User: The surface I want to understand is a mostly greasy patch of helices on the 3-isopropylmalate/(R)-2-methylmalate dehydratase small subunit, from bacteria. It is rich in leucine, isoleucine and alanine, with two tryptophans and a few polar or charged residues. The binder is a 75-residue minibinder. Here are the two starting sequences.
Target: MKLQGKSWKFGNGLGATDLVSSDYDKLGMTHDWDGCAQHLLEKVDPGFLGKMRRGDILIAGTRLGAGHAHYYMTAIMGCKHAGISGILCESVNTLFQRAAIDAGYPVWPLPGISDFVRDGDELEIDLATGMATNKTTGEIKQFTPIPELIRDILNAGNSLNWALTLAV
Starting design: MSEKNKIKKKIAKGYLKVLNESDEHFDILAFAFENMFEKFGYDVDEDELKESKKDEEKYKEFLKKVLRKIIEELE

Predicted structure:
């Protein structure tokens, strides 16, 4: 499982409502994920949708997903449906991380990732091996691989699909 | 048994197998299990759930108990 794209860096404390405002939770409650995606980073980085490409990666600092959020799925599915391939960070709120993994969306802490990439760097990372290449600088770094169990959930598309693979 | 219930039973069996065979990343898996209970419409005793979470071993046994009950009730 590889992520490859431009890295978009944000600071510490990037909350679920910073990714997609809770003003749009009614879109999330009706599963209008494409509607949620239209508002990705709308308040934090206006115009982000116009500069990103499918496959790009968000890089956050500490406490990703912290703050007041009623529906994490608005933010998680907004990122996913906008074409952000995953979010890597220094640390993450456990409830936000768990909701993302349950939805089959890679949100994972890789301590040191913020120092490894600059905003706009092209990143390639294999989550199975933990090997990352900053394609802009040429630097290579070994991160801890995402555990096999988590990768199986991500590869299955969501946790319910994954559980079906276990039934015989 | 309805096709929906066959799928729910398979999912519950899969989760039970994982809980019996591995303790790795239980904190993340526990969240997926509780979301599954809600998605399936199972009414979980909130006081029992809160009490079980005071000890990881008790919490695992609680989750296994719920999964076994789901498997037994889906026919």
């Amino acid at each position: 499982m590889k992520l490859q794209g431009k890295s978009w860096k944000f600071g510490n404390g990037l909350g679920a409502t910073d990714l997609v405002s809770s003003d749009y939770d009614k879109l999330g409650m009706t599963h209008d994920w494409d509607g949620c995606a239209q508002h990705l980073l709308e308040k934090v980085d206006p115009g982000f949708l116009g500069k990103m490409r499918r496959g790009d990666i968000l890089i956050a600092g500490t406490r990703l997903g912290a703050g007041h959020a009623h529906y994490y799925m608005t933010a998680i599915m907004g990122c996913k449906h906008a074409g952000i391939s995953g979010i890597l960070c220094e640390s993450v709120n456990t409830l936000f991380q768990r909701a993302a993994i349950d939805a089959g969306y890679p949100v994972w802490p890789l301590p040191g990732i913020s120092d490894f990439v600059r905003d706009g760097d092209e990143l390639e990372i294999d989550l199975a091996t933990g090997m990352a290449t900053n394609k802009t600088t040429g630097e290579i770094k070994q991160f801890t691989p995402i555990p096999e169990l988590i990768r199986d959930i991500l590869n299955a598309g969501n946790s319910l699909n994954w559980a079906l693979t276990l039934a015989v | 048994m309805s096709e929906k219930n066959k799928i729910k039973k398979k999912i519950a069996k899969g989760y039970l197998k994982v809980l019996n065979e591995s303790d790795e990343h239980f904190d993340i898996l526990a969240f997926a299990f509780e979301n599954m209970f809600e998605k399936f419409g199972y009414d979980v005793d909130e006081d029992e759930l809160k009490e079980s979470k005071k000890d990881e071993e008790k919490y695992k046994e609680f989750l296994k108990k719920v999964l076994r009950k789901i498997i037994e009730e889906l026919e």
What should I know before we change anything?

Model: On the target, L95, R98, A99, I101 and D102 lie on helices, as do L149, I150, I153, S159, L160, W162, A163, L164 and L166. W108 sits in a strand, and P147 and A167 in loops. So a binder meets broad nonpolar ground, with a positive charge at R98 and a negative one at D102. All structures and binding effects discussed here are computed, not measured. The model also has no reliable placement for the starting design, so early contacts are unknown.

User: Trial 1 is K to R at position 39, in the binder's second helix. What does it do?

Model: It is predicted to be harmless, with no real gain or loss, so the working design keeps K39. Neither version has a dependable placement, so there are no contacts to compare. Both side chains are long and positively charged, which may be why the swap matters so little.

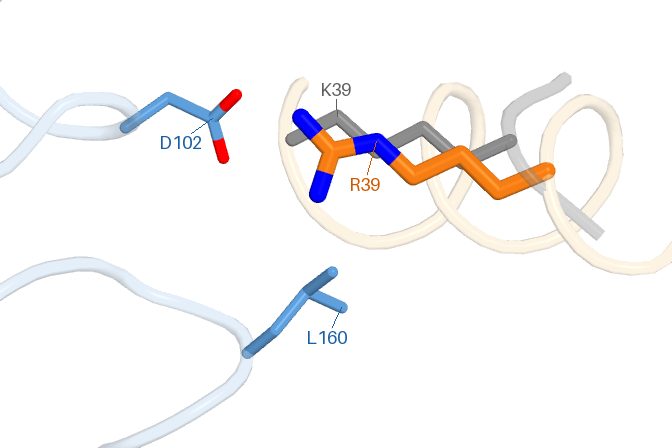
K to R at position 39 of the binder, with the old side chain gray, the new one orange, and the target's D102 and L160 blue. In every panel, a dashed line is a polar contact in that particular model; the discussion ignores those that don't recur across predictions.

User: Trial 2 makes two changes in the second helix: I to A at position 28 and F to R at position 31. How does the pair fare?

Model: The pair is expected to hurt, and the working design stays as it was. Again there is no trustworthy placement before or after. Together the changes remove two sizeable nonpolar side chains and add a positive charge, a plausible handicap against a greasy surface. The trial can't say which change matters more.

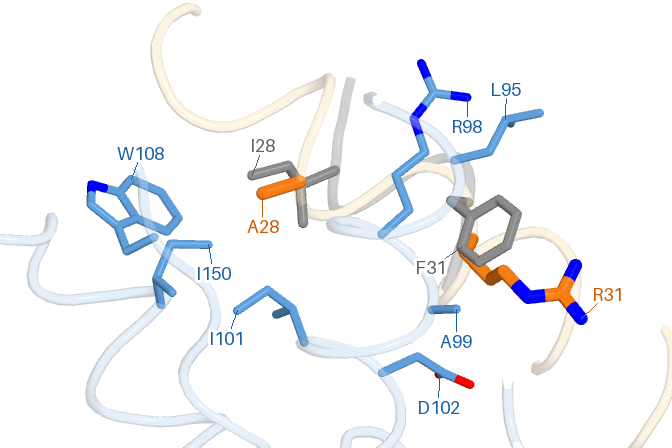
I to A at position 28 and F to R at position 31, with the target's L95, R98, A99, I101, D102, W108 and I150.

User: Trial 3 turns to the first helix: I to Y at position 7, together with Y to F at position 15.

Model: This version is more likely to bind, by the model, and both changes join the working design. Contacts can now be read: Y7 lies against the target's L164, and F15 covers L160, W162 and A163. At position 15, losing the hydroxyl leaves a fully nonpolar ring, which probably suits those neighbors. Still, the two changes came together, so neither can claim the gain.

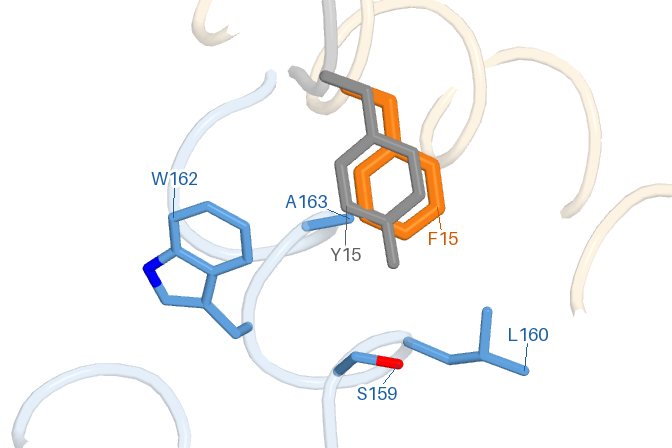
Y to F at position 15, shown near the target's S159, L160, W162 and A163.

User: Trial 4 goes to the loop between the first two helices, with H to G at position 25.

Model: It scores below the working design in the model, so H25 stays. In the working design, H25 rests on the target's P147, L149 and I150. Glycine has no side chain to cover them, and the model no longer places the residue with confidence. The lost contact is the likely reason.

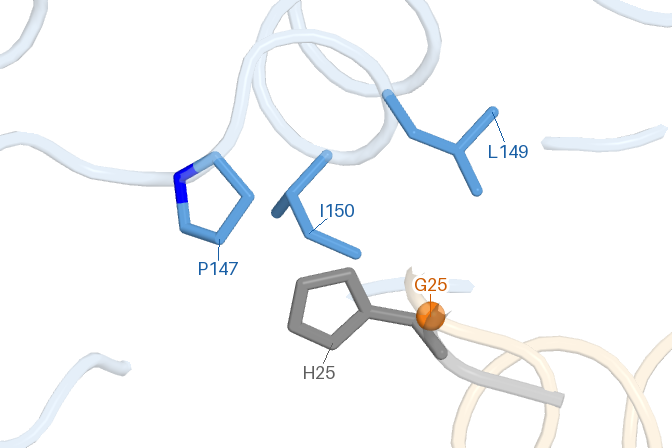
H to G at position 25, beside the target's P147, L149 and I150.

User: Trial 5 combines F to Y at position 15 with I to Y at position 28. That puts a tyrosine in each of the two helices.

Model: The combination is expected to hurt, and it is not kept. Before the changes, F15 covers L160, W162 and A163 on the target, while I28 sits against I101 and I150. Afterwards neither tyrosine has a reliable placement. Adding a polar hydroxyl at two nonpolar contacts may be the problem, though the trial doesn't separate the two positions.

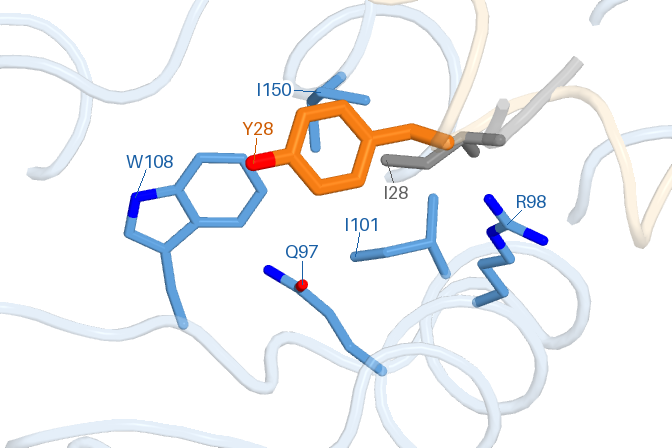
I to Y at position 28, with the target's Q97, R98, I101, W108 and I150 drawn.

User: Trial 6 is a single change in the second helix, A to Q at position 32.

Model: By the model, Q32 makes the binder less likely to bind, and A32 remains. The alanine only grazes the target's D102 and S159, and the glutamine has no dependable contacts at all. A small residue seems to belong here; the longer side chain may simply need more room than there is.

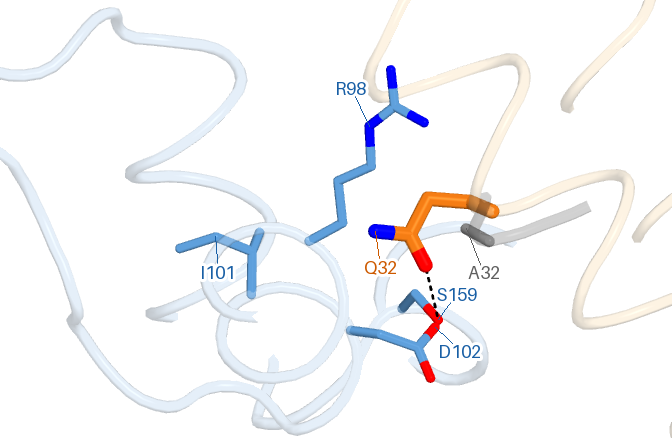
A to Q at position 32, near the target's R98, I101, D102 and S159.

User: Trial 7 swaps a charged loop residue for a greasy one: E to L at position 24.

Model: It is predicted to be harmful, so E24 stays. That glutamate makes only slight contact with the target's L149, and the leucine can't be placed with confidence. On paper, leucine looks like a fair partner for L149, so the contacts don't explain this result.

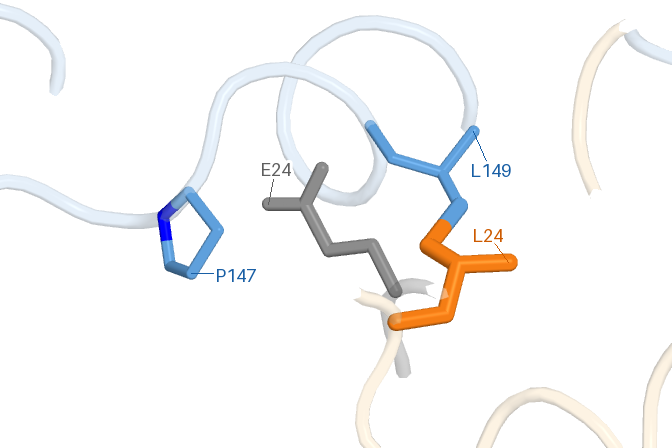
E to L at position 24, beside the target's P147 and L149.

User: Trial 8 is subtle: I to L at position 11, in the first helix.

Model: Subtle or not, it scores below the working design in the model, and I11 stays. The isoleucine rests on the target's L160 and L164, while the leucine has no reliable placement. The two side chains match in size and polarity, so neither property accounts for the drop. The difference in branching might, but the contacts don't settle it.

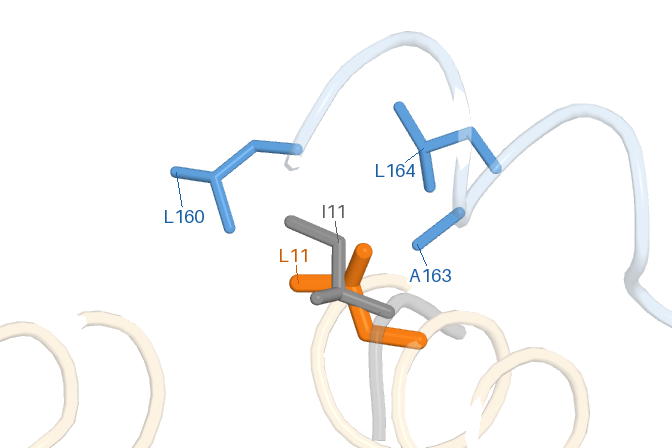
I to L at position 11, with the target's L160, A163 and L164.

User: Trial 9 is M to F at position 36, in the second helix.

Model: This one is expected to help, and F36 enters the working design. Both the old and the new side chain lie against the target's L160, so the partner doesn't change. What changes is the shape and bulk of the group touching it. A larger, aromatic side chain probably covers that leucine better than a thin, flexible one.

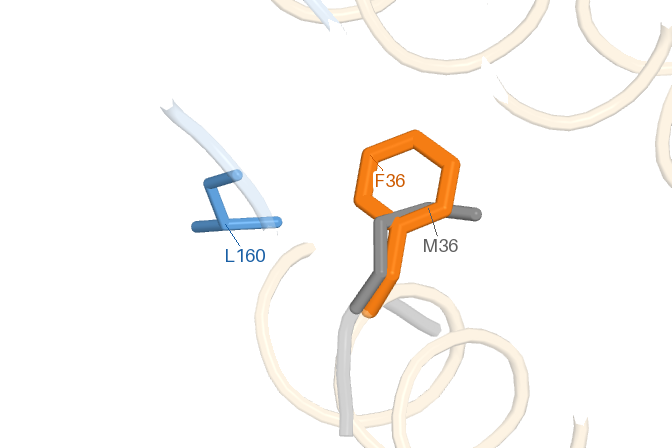
M to F at position 36, against the target's L160.

User: Trial 10 returns to H to G at position 25, now with F36 in the working design.

Model: It is predicted to be very harmful here, a larger drop than in trial 4, and H25 is kept. The contacts at stake are the same: P147, L149 and I150 on the target, all given up when the side chain goes. The repeat supports the earlier inference that this loop needs a side chain. Why the loss is larger now, the contacts don't say.

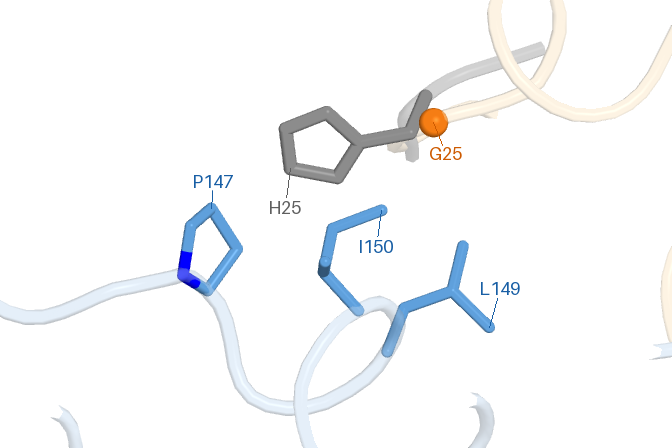
H to G at position 25 in the design carrying F36, with the target's P147, L149 and I150.

User: Trial 11 places an acid in the second helix: F to D at position 31. The target's R98 is in that area, so could a negative charge pay off?

Model: The model says no: D31 is expected to hurt, and F31 stays. The phenylalanine covers L95, R98, A99 and D102 on the target. The aspartate does form a salt bridge with R98, but it touches nothing else. Meanwhile the binder's D27 loses its own salt bridge and side-chain packing with R98, keeping only a hydrogen bond from its backbone, and I28 picks up W108. One likely reading is that a salt bridge has merely moved, at the cost of a broad nonpolar contact.

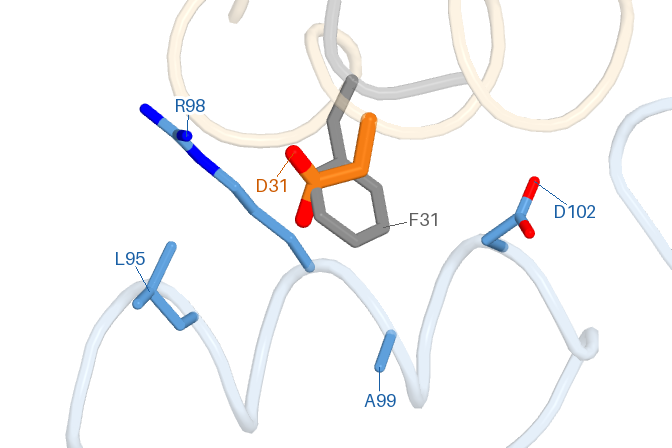
F to D at position 31, among the target's L95, R98, A99 and D102.

User: Trial 12 gives the loop a nonpolar side chain instead: H to L at position 25.

Model: It scores far below the working design in the model, so the histidine remains. H25 sits on P147, L149 and I150, and L25 has no dependable contact with them. Since leucine is nonpolar and of fair size, greasiness alone doesn't seem to be enough. The flat, partly polar ring of histidine may be what suits this spot.

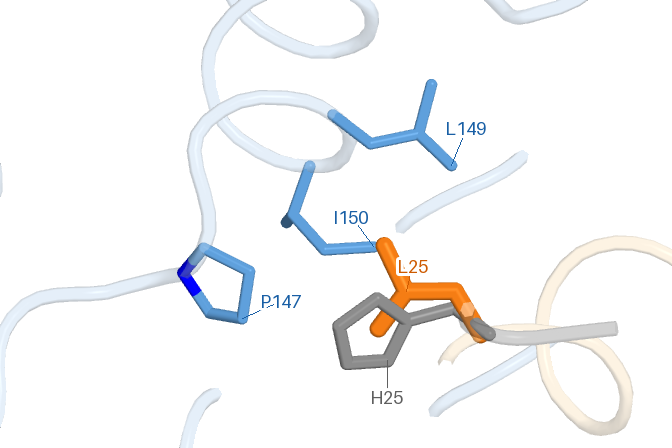
H to L at position 25, beside the target's P147, L149 and I150.

User: Trial 13 makes two neighboring changes in the first helix: K to Q at position 10 and I to V at position 11.

Model: Together they are more likely to bind, by the model, and both are carried forward. K10 lies against the target's L164, whereas Q10 reaches A167 instead. I11 touches L160 and L164; V11 touches A163 and L164. Valine is slightly smaller but still nonpolar, and glutamine drops a positive charge beside a greasy surface. Either could contribute, and the trial doesn't separate them.

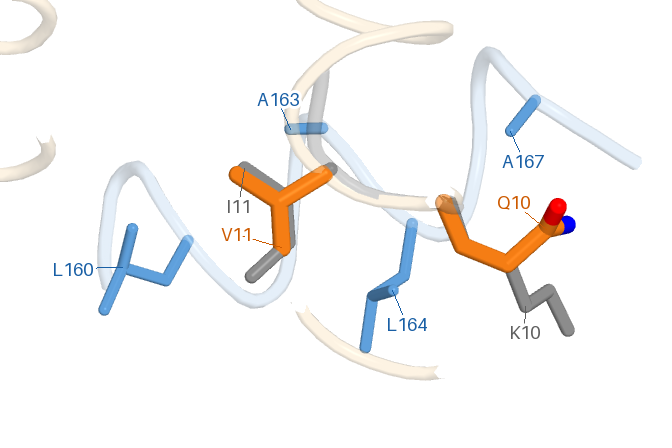
K to Q at position 10 and I to V at position 11, with the target's L160, A163, L164 and A167.

User: Trial 14 is D to N at position 27, at the start of the second helix. The size hardly changes, but the charge goes.

Model: That is predicted to be very harmful, and D27 stays. The aspartate packs against the target's R98 and forms a salt bridge with it. The asparagine still packs there, and its backbone makes a hydrogen bond to R98, but the salt bridge is gone. F15 also loses its touch on S159. With size nearly constant, the missing negative charge is the most likely cause.

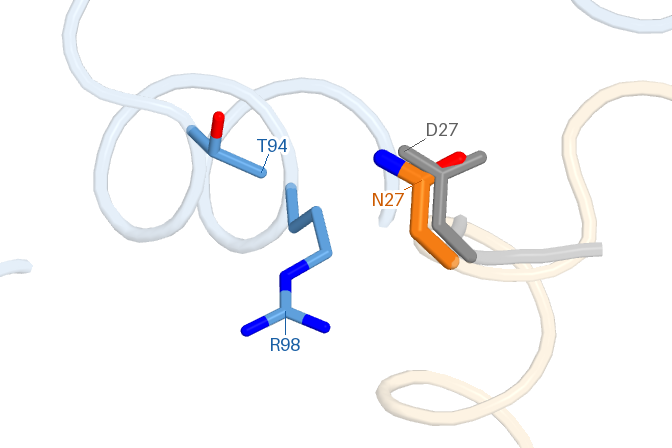
D to N at position 27, near the target's T94 and R98.

User: Trial 15 pairs D to M at position 27 with A to N at position 32.

Model: The pair scores far below the working design in the model and is dropped. D27 gives up its salt bridge and packing with the target's R98, and A32 its light touch on D102 and S159. Neither new residue has a reliable placement. Losing the charge opposite R98 fits what N27 shows, but the share due to N32 can't be told.

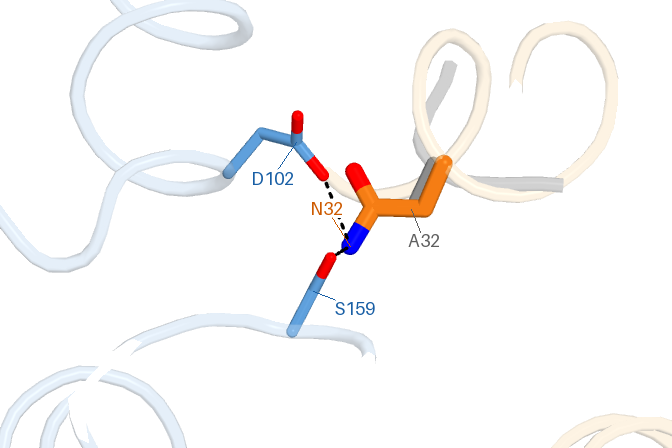
A to N at position 32, beside the target's D102 and S159.

User: Trial 16 changes both helices: V to H at position 18 and L to Q at position 29.

Model: A large loss is expected, so V18 and L29 both stay. V18 rests on the target's W162 and L166, and H18 touches those two plus L149. L29 sits on W162, but Q29 moves to L149. F15 also loses S159. Contact is not simply missing, then; more polar side chains facing nonpolar residues are a likelier fault. The two changes can't be judged apart.

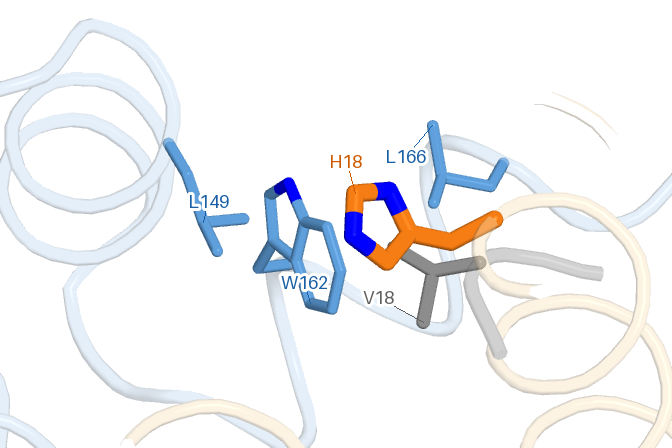
V to H at position 18, with the target's L149, W162 and L166.

User: Trial 17 is in the first helix: F to M at position 15 and K to E at position 17.

Model: It is far less likely to bind, by the model, and neither change is kept. F15 covers S159, L160 and A163 on the target, while M15 keeps only A163. K17 lies along L166, but E17 merely grazes V168. The whole binder also shifts: Y7 gains A167 and Q10 gains V168, while V18 loses W162, H25 loses L149, and D27 loses its salt bridge with R98. Methionine's poorer coverage may have a part in this, but with two changes and a shifted binder, no single cause stands out.

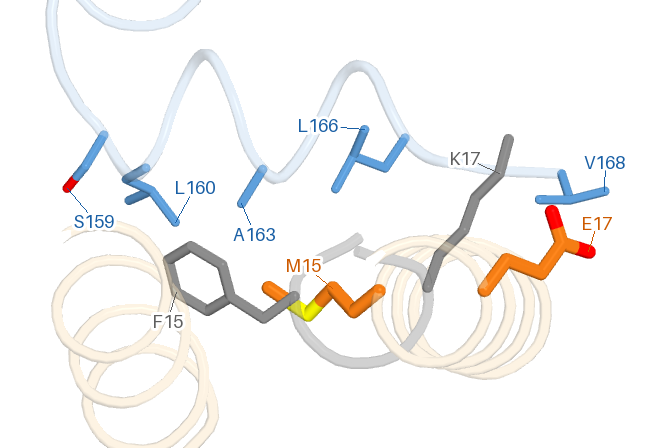
F to M at position 15 and K to E at position 17, among the target's S159, L160, A163, L166 and V168.

User: Trial 18 is F to V at position 33, in the second helix.

Model: It is expected to help by a wide margin, and V33 joins the working design. Yet neither the phenylalanine nor the valine has a steady contact with the target, so the contacts don't explain the gain. The smaller side chain might suit the binder's own packing, but that is only a guess.

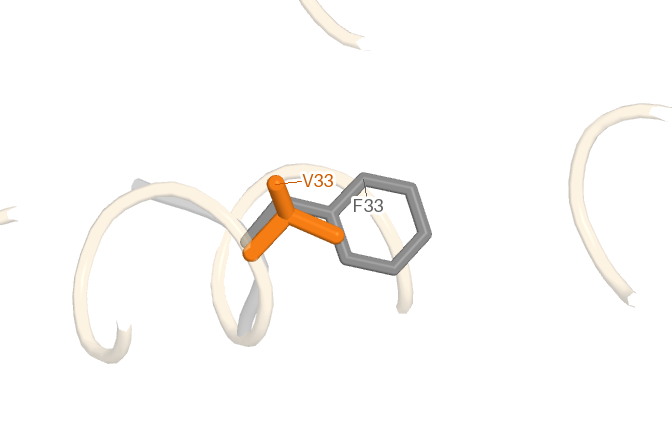
F to V at position 33 of the binder, with no target residue close enough to be drawn.

User: So which design is the overall best, and what does it look like?

Model: The best is the working design after trial 18. It carries Y7, Q10, V11, F15, V33 and F36, and the model scores it far above the start.
Final design: MSEKNKYKKQVAKGFLKVLNESDEHFDILAFAVENFFEKFGYDVDEDELKESKKDEEKYKEFLKKVLRKIIEELE

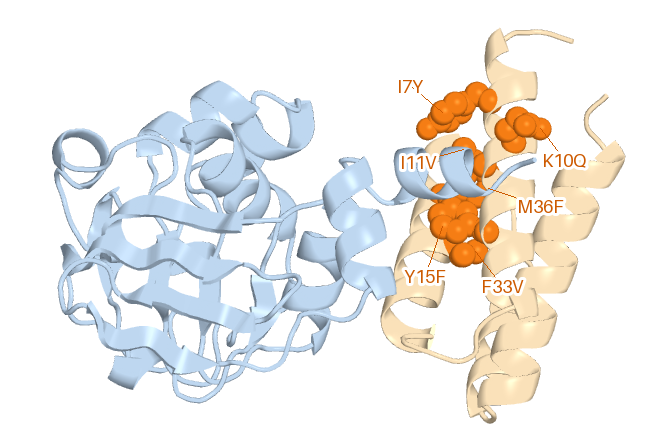
The whole final complex, with the target pale blue, the binder pale orange, and the side chains that differ from the start as orange spheres.

User: What does this target want from a binder, then?

Model: The predictions favor a nonpolar face on the first helix. Y7 and V11 sit on L164, F15 covers S159, L160 and A163, and V18 meets W162 and L166. At position 11, valine came in with Q10, so its own merit is unproven, but leucine alone is expected to hurt. At 15, phenylalanine is favored over tyrosine and methionine, though every test there included a second change. Q10 beside A167 and K17 along L166 complete this helix.

In the loop, keep H25 on P147, L149 and I150: glycine and leucine are both predicted to be harmful on their own. Leave E24 alone too, even though its contact is slight.

The second helix needs a negative charge at 27 to pair with R98. It also needs nonpolar side chains at 28, 29, 31 and 36, facing I101 and I150, L149 and W162, A99, and L160 in turn. The evidence is cleanest at 31, where aspartate alone hurts, and at 36, where phenylalanine alone helps. At 28 and 29 it comes only from paired changes. Position 32 should stay small. N35 hydrogen-bonds to D102 but was never varied, while K39, which lies on L160, seems to tolerate arginine.

What to avoid is polar or charged groups on the greasy contacts, the loss of the acid facing R98, and bulk at 32. V33 is a reminder that a position with no steady target contact can still matter a great deal in the model.